# Substitutions in a minibinder against RNA polymerase subunit sigma-70

The target was bacterial RNA polymerase subunit sigma-70.

Target sequence: MLLLAISANSKGDNRSTDLGRVERIRKGDKKAFEALFFEYHEQLSRFSNSITKSREFARDAVQDVFLKFWRNRKEIDIQVSVKVYLYQAVRNQSLNLLDKQKNQQRLRENFLSEIKSIRVEGFEESNLNTEQIELIKKVWETVNKMPERRRLVFELHRKHGFSYKEIAKILEITVKTVENHMSQALQYLRENIEINKLK

Starting binder: MSAAERRQEYVEAFKIIIDVYIDLLEDAGGDDDREELEEFYRLAVRLAKNGLVDLVDPDDFPPDARPFAKAFLEALRRERDEDDD

Here is the predicted structure of the unmutated complex.
Amino acid sequence: MLLLAISANSKGDNRSTDLGRVERIRKGDKKAFEALFFEYHEQLSRFSNSITKSREFARDAVQDVFLKFWRNRKEIDIQVSVKVYLYQAVRNQSLNLLDKQKNQQRLRENFLSEIKSIRVEGFEESNLNTEQIELIKKVWETVNKMPERRRLVFELHRKHGFSYKEIAKILEITVKTVENHMSQALQYLRENIEINKLK
Amino acid sequence: MSAAERRQEYVEAFKIIIDVYIDLLEDAGGDDDREELEEFYRLAVRLAKNGLVDLVDPDDFPPDARPFAKAFLEALRRERDEDDD
């Protein structure tokens, strides 16, 4: 996890390494395929989970994307970046699974139970004090209350490190729409993180 | 949630506070903005005290924001070190 976070942030451009892996994968190199999977599967699962709200569906979506990638490896034409391609594929598969879930679900009521899973009362193994824990809880409560598209744009930018152009490609929206979502997300955070009431 | 996942959630929350502060700097033009800016600065200082500031890389921010993020993180480290007496 720490290595993955560092890798996502350190260079900002793994395009040549990933493209080399894809060429080897086309030739049937299983080790190159495993390397691609291990580099991306956790972050793709977190992204899919933010869409499907289900760890099981997220796992299925990511596994299905990589299975299809291997099966079709000789025919894959990646024009942008491998990372953007994988996120697009996972988004599309996640939406397919969500559509199936929506057909089965009438209404869900367990939204608030996800907030409690952050475990504010669990003793923090780090040296954070109660004020810091309450602040962190408030930040995430505020992010989780954003409208879904705005939250996804914000998370793709902040947690996954994509540029506005890349987010626009992943979500199939305009760069201007991404800019608007980001501006509104930051404004929402300003207005809803109530600093003075944490005293 | 694992201890590693909780730590990452804390680091990401801290980065979000920094994002808001930088956004406020870009918008700052009046006295009301200065008061809000100072409040978010103090919020960031509170989060910096337990080593979270050392886990944030300025390269985590958009290129045009990186100089501001670097300067801000350096200021937060100074605040932490002055309080550790």
């Amino acid at each position: 996890m720490l290595l993955l976070a560092i890798s996502a942030n350190s260079k900002g451009d793994n395009r040549s390494t990933d493209l080399g892996r894809v060429e080897r994968i086309r030739k049937g190199d299983k080790k190159a395929f495993e390397a691609l999977f291990f580099e991306y599967h956790e972050q793709l699962s977190r992204f899919s989970n933010s869409i499907t709200k289900s760890r099981e569906f997220a796992r299925d979506a990511v596994q299905d994307v990589f299975l299809k990638f291997w099966r079709n490896r000789k025919e894959i034409d990646i024009q942008v970046s491998v990372k953007v391609y994988l996120y697009q594929a996972v988004r599309n598969q996640s939406l397919n699974l969500l559509d199936k879930q929506k057909n089965q679900q009438r209404l869900r009521e367990n939204f608030l139970s996800e907030i409690k899973s952050i475990r504010v009362e669990g003793f923090e193994e780090s040296n954070l004090n109660t004020e810091q824990i309450e602040l962190i809880k408030k930040v995430w409560e505020t992010v989780n209350k954003m409208p879904e598209r705005r939250r996804l744009v914000f998370e793709l930018h902040r947690k996954h490190g994509f540029s506005y152009k890349e987010i626009a490609k992943i979500l199939e929206i305009t760069v201007k729409t991404v800019e608007n979502h980001m501006s509104q997300a930051l404004q929402y955070l300003r207005e809803n993180i109530e600093i003075n009431k944490l005293k | 949630m694992s201890a590693a996942e909780r730590r990452q959630e804390y680091v990401e929350a801290f980065k979000i506070i920094i994002d808001v502060y930088i956004d406020l700097l870009e918008d700052a033009g009046g006295d009301d903005d200065r008061e809000e800016l100072e409040e978010f600065y103090r919020l960031a200082v509170r989060l910096a005290k337990n080593g979270l500031v050392d886990l944030v890389d300025p390269d985590d921010f958009p290129p045009d924001a990186r100089p501001f993020a670097k300067a801000f993180l350096e200021a937060l480290r100074r605040e932490r070190d002055e309080d550790d007496d």

All structures and binding effects here were computed rather than measured, and they may be mistaken.

## The binder's interface helices and loop

In step 1, the binder carrying Arg6Tyr + Leu43Ile showed essentially the same predicted affinity as the starting design. In helix 1, Arg6 had only grazed the target, whereas Tyr6 hydrogen-bonded to target Glu114 and lay against Ile118 and Val120. In helix 2, Ile43 kept target Leu135 but exchanged Ile195 for Leu198. The binder shifted without net benefit, and the starting design remained the current lead.

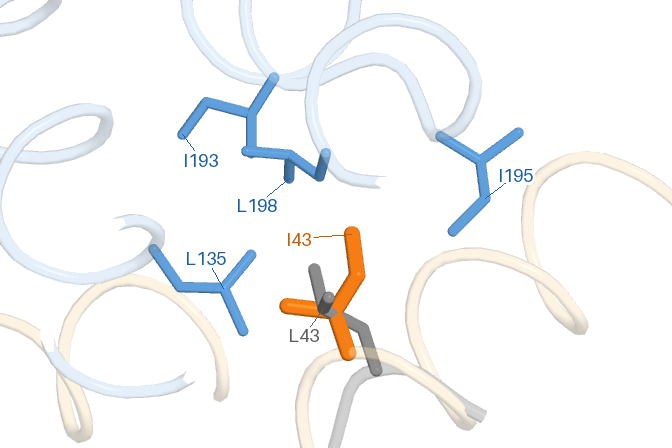
Leu43Ile near target Leu135, Ile195 and Leu198, with the old side chain gray, the new one orange and target residues blue. Dashes in these pictures mark polar contacts in a single prediction; the text counts only contacts that most of the models share.

With Val20Gln in place in step 2, predicted binding fell sharply. Val20, in helix 1, had rested against target Leu189 and Arg190, and the variant could not be placed reliably. A longer, polar amide probably fitted poorly into a site suited to a compact hydrophobic group.

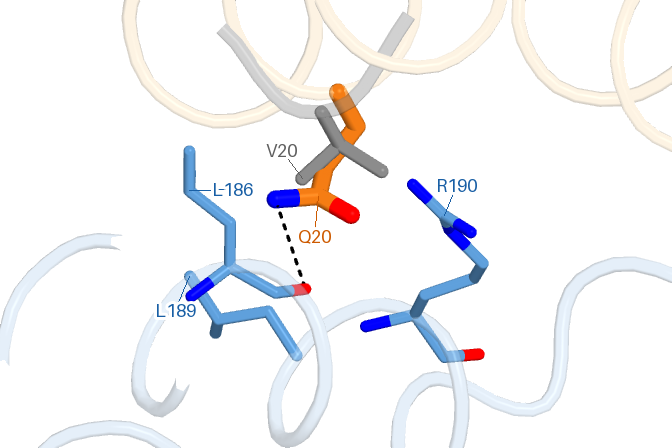
Val20Gln beside target Leu186, Leu189 and Arg190.

Applied in step 3, Asp59Asn was predicted to be neutral for binding. The loop residue Asp59 had merely brushed target Asn9 and Ser10, and Asn59 found no consistent partner. The binder moved and gained contacts near its N-terminus, but the charge at position 59 appeared to matter little, and the substitution was not kept.

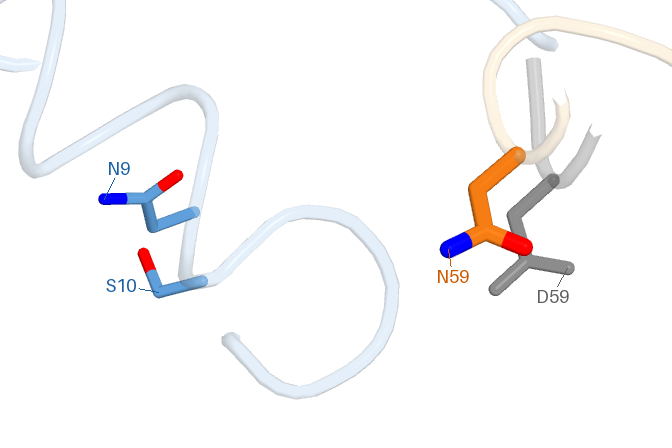
Asp59Asn near target Asn9 and Ser10.

Introduced in step 4, Glu39Thr + Phe61Asp severely compromised the modelled affinity. Glu39, in helix 2, had touched target Ile195 and hydrogen-bonded to Asn196, while Phe61, in the loop, had lain against target Arg158. No dependable complex emerged, so the loss could have come from the shorter threonine, the missing aromatic ring or both.

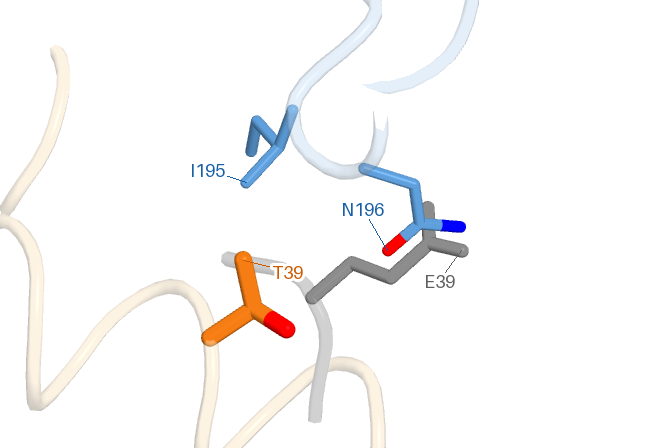
Glu39Thr beside target Ile195 and Asn196.

Compared with the current lead, the step 5 binder carrying Glu36Trp + Asn50Val showed a predicted loss of affinity. Both positions lay in helix 2. Glu36 had formed a salt bridge with target Arg190, and Asn50 had hydrogen-bonded to target Gln132 and the Asn127 backbone. Neither new side chain could reproduce these interactions, but the variant's placement was too uncertain to show which change mattered.

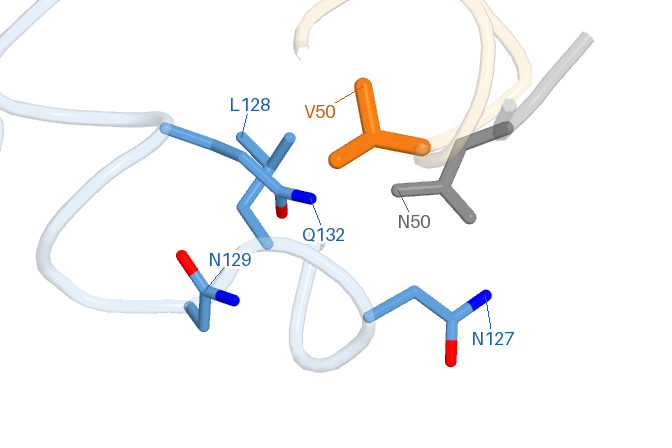
Asn50Val among target Asn127, Leu128 and Gln132.

## Around target Leu128, Trp140 and Glu194

With Glu9Leu + Asn50Ala in place in step 6, predicted binding rose, and this variant became the current lead. Leu9, in helix 1, retained the packing and backbone hydrogen bond that Glu9 had made with target Trp140, and also reached Ile118. Ala50 gave up the asparagine's hydrogen bonds, which were evidently dispensable here, but still touched target Leu128. Leucine plausibly suited its nonpolar neighbors better than glutamate, although neither substitution was tested alone.

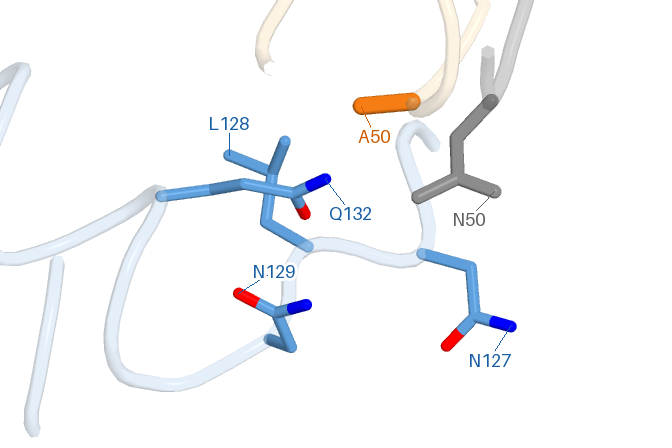
Asn50Ala among target Asn127, Leu128 and Gln132.

Applied in step 7, Ala50Asp was predicted to be detrimental to binding. Ala50 had contacted target Leu128, whereas Asp50 met Asn127 instead. The carboxylate probably paid a cost for shedding water without finding a positive partner, and alanine was retained.

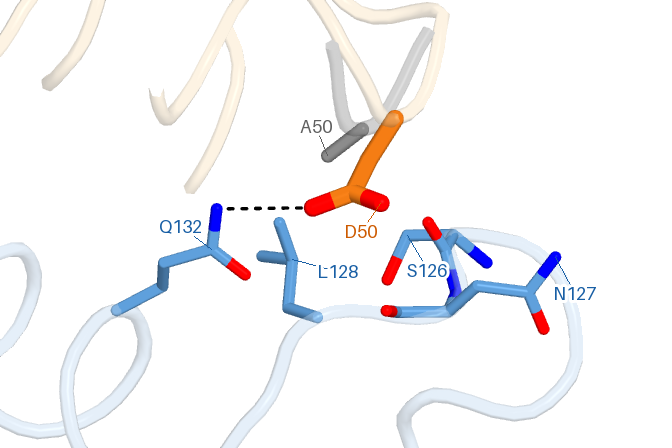
Ala50Asp near target Asn127, Leu128 and Gln132, with the old binder superposed on the new pose.

Introduced in step 8, Glu39Arg improved the computed affinity and was carried forward. In the preceding design, Glu39 had sat close to the like-charged target Glu194. Arg39 instead donated hydrogen bonds to the backbone of target Arg190 and Ile193, and binder Glu36 also ceased to crowd Glu194. Relief of repulsion and the reach of the guanidinium group probably both contributed.

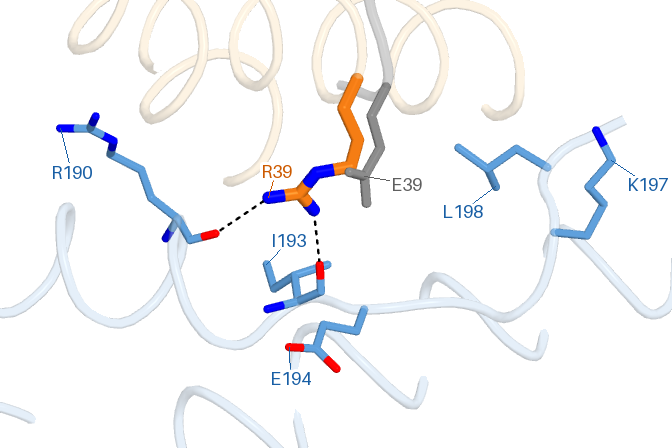
Glu39Arg beside target Arg190, Ile193 and Glu194.

Relative to the current lead, the step 9 binder carrying Ile16Asp + Ala50Ser showed a large predicted loss of affinity. Ile16, in helix 1, had nestled among target Val139, Trp140, Phe154 and Leu189, whereas Ala50 was by then only skimming Leu128 and Gln132. The variant had no trustworthy binding mode. A charge in the hydrophobic pocket was the likelier cause, though a contribution from serine could not be excluded.

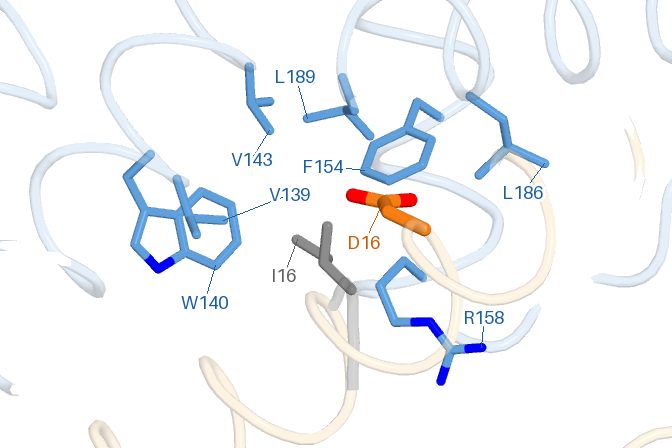
Ile16Asp among target Val139, Trp140, Phe154 and Leu189, with the variant superposed on the earlier design's pose.

## The binder's N-terminal region and the surface around target Leu135

With Arg6Gln + Pro62Ala in place in step 10, predicted binding stayed about level, and neither substitution was kept. Arg6 had come to touch target Ile118 and form a salt bridge with Glu125, while Gln6 hydrogen-bonded to the Gly122 backbone instead. The loop position 62 made only glancing contact near target His157 with either side chain. Both sites appeared to be tolerant margins of the interface.

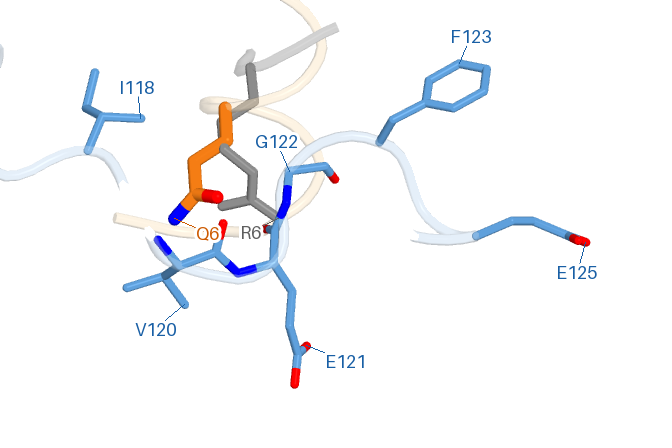
Arg6Gln near target Ile118, Gly122 and Glu125.

Applied in step 11, Leu43Asn + Arg46Leu was predicted to be beneficial for binding, and the variant became the current lead. Asn43 kept target Leu135 but lost Leu198. Leu46, also in helix 2, preserved the arginine's contacts with target Glu131 and Gln132, including the backbone hydrogen bond, and exchanged Leu198 for Leu135. The binder shifted, and Arg39 came to rest against target Glu194. The smaller residue at 43 may have let Leu46 settle onto Leu135, but the two effects were not separated.

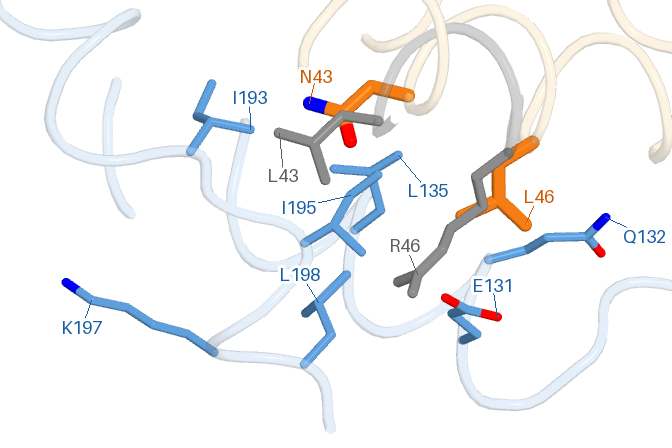
Leu43Asn + Arg46Leu near target Glu131, Gln132, Leu135 and Leu198.

Introduced in step 12, Ala13Phe + Arg42Leu compromised the predicted affinity. Ala13, in helix 1, had fitted against target Ile136, Val139 and Trp140, and Phe13 additionally reached Leu135. However, the binder moved, losing the hydrogen bonds from Leu9 to target Trp140 and from Arg39 to target Arg190, along with the contact between Ile17 and target Val139. Position 42, in helix 2, had no stable target partner in either form, so the bulky ring was the more plausible cause.

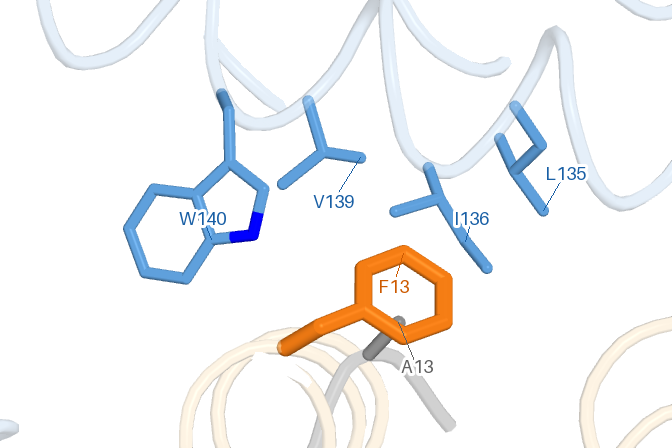
Ala13Phe against target Leu135, Ile136, Val139 and Trp140.

Against the current lead, the step 13 binder carrying Leu9Trp + Asp23Ala showed a computed loss of affinity. Trp9 kept target Trp140 and extended to Phe111, Ile115 and Ile136. Ala23, in helix 1, still touched target Leu186 but lacked the aspartate's salt bridge to Arg190. Losing that charge pair may have outweighed the added packing, although the tryptophan could itself have been unfavorable.

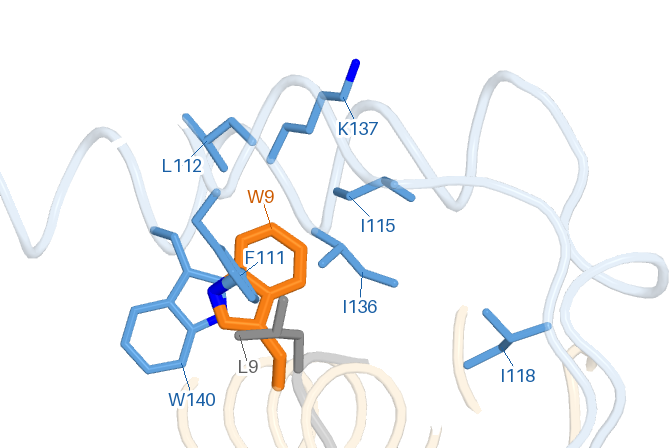
Leu9Trp near target Phe111, Ile115, Ile136 and Trp140.

With Ala4Glu in place in step 14, predicted binding was essentially unchanged, and the substitution was not adopted. Neither side chain at this helix 1 position engaged the target consistently, and small contact changes elsewhere brought no net advantage.

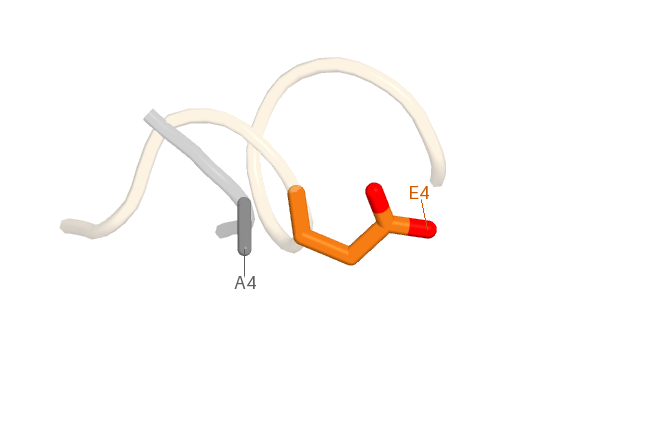
Ala4Glu, with no target residue close enough to be drawn.

Applied in step 15, Ala3Lys + Asn43Ile was predicted to be detrimental to binding. Position 3, in helix 1, made no lasting target contact before or after. Ile43 kept target Leu135 and added Ile195, but Leu46 lost Leu135, Arg39 lost target Glu194, and Pro62 lost target Arg158. Isoleucine had been tolerated alongside Arg46 in step 1, so any penalty probably depended on its new surroundings, perhaps through competition with Leu46.

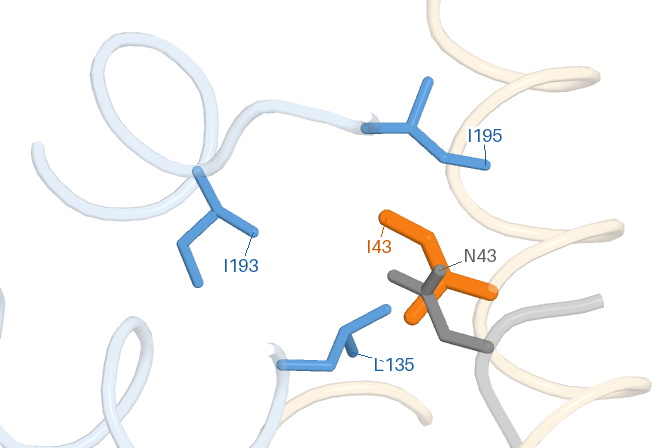
Asn43Ile beside target Leu135, Ile193 and Ile195.

## The interface as a whole

The best design came from step 11 and carried Glu9Leu + Glu39Arg + Leu43Asn + Arg46Leu + Asn50Ala. It was predicted to bind far better than the starting design, with a confidently modelled interface.

Final binder: MSAAERRQLYVEAFKIIIDVYIDLLEDAGGDDDREELERFYRNAVLLAKAGLVDLVDPDDFPPDARPFAKAFLEALRRERDEDDD

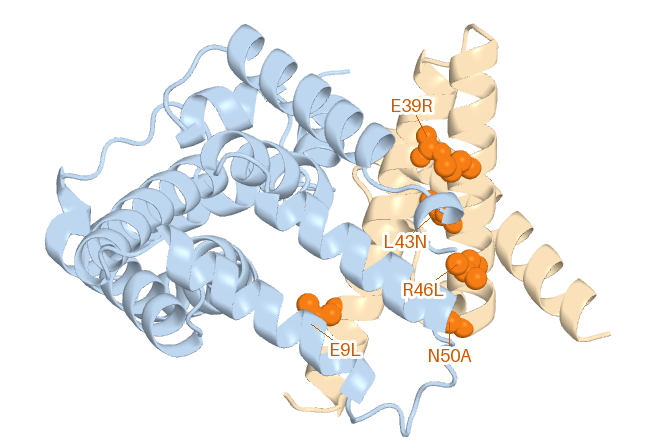
The final complex, with the target pale blue, the binder pale orange and side chains that differ from the start shown as orange spheres.

The predictions favored a closely fitted nonpolar face on binder helix 1. Leu9, a small residue at 13, Ile16, Ile17 and Val20 together covered target Ile136, Val139, Trp140, Phe154 and Leu189. Acidic side chains bordered this face, with binder Asp19 paired with target Arg158, and Asp23 and Asp27 with target Arg190.

On binder helix 2, the predictions favored arginine at 39, which could donate hydrogen bonds to the target backbone near Glu194. They also favored Asn43 together with Leu46 over target Leu135, with Leu47 alongside, and alanine over aspartate at 50. Binder positions 4, 6, 59 and 62 appeared tolerant of the substitutions tried.

The clearest features to avoid were a polar residue at 20 and an acid at 39 or 50. Paired substitutions also argued, less directly, against charge at 16, bulk at 13 and removal of the acid at 23. Additional contacts did not by themselves improve predicted binding, particularly when they came at the expense of existing ones.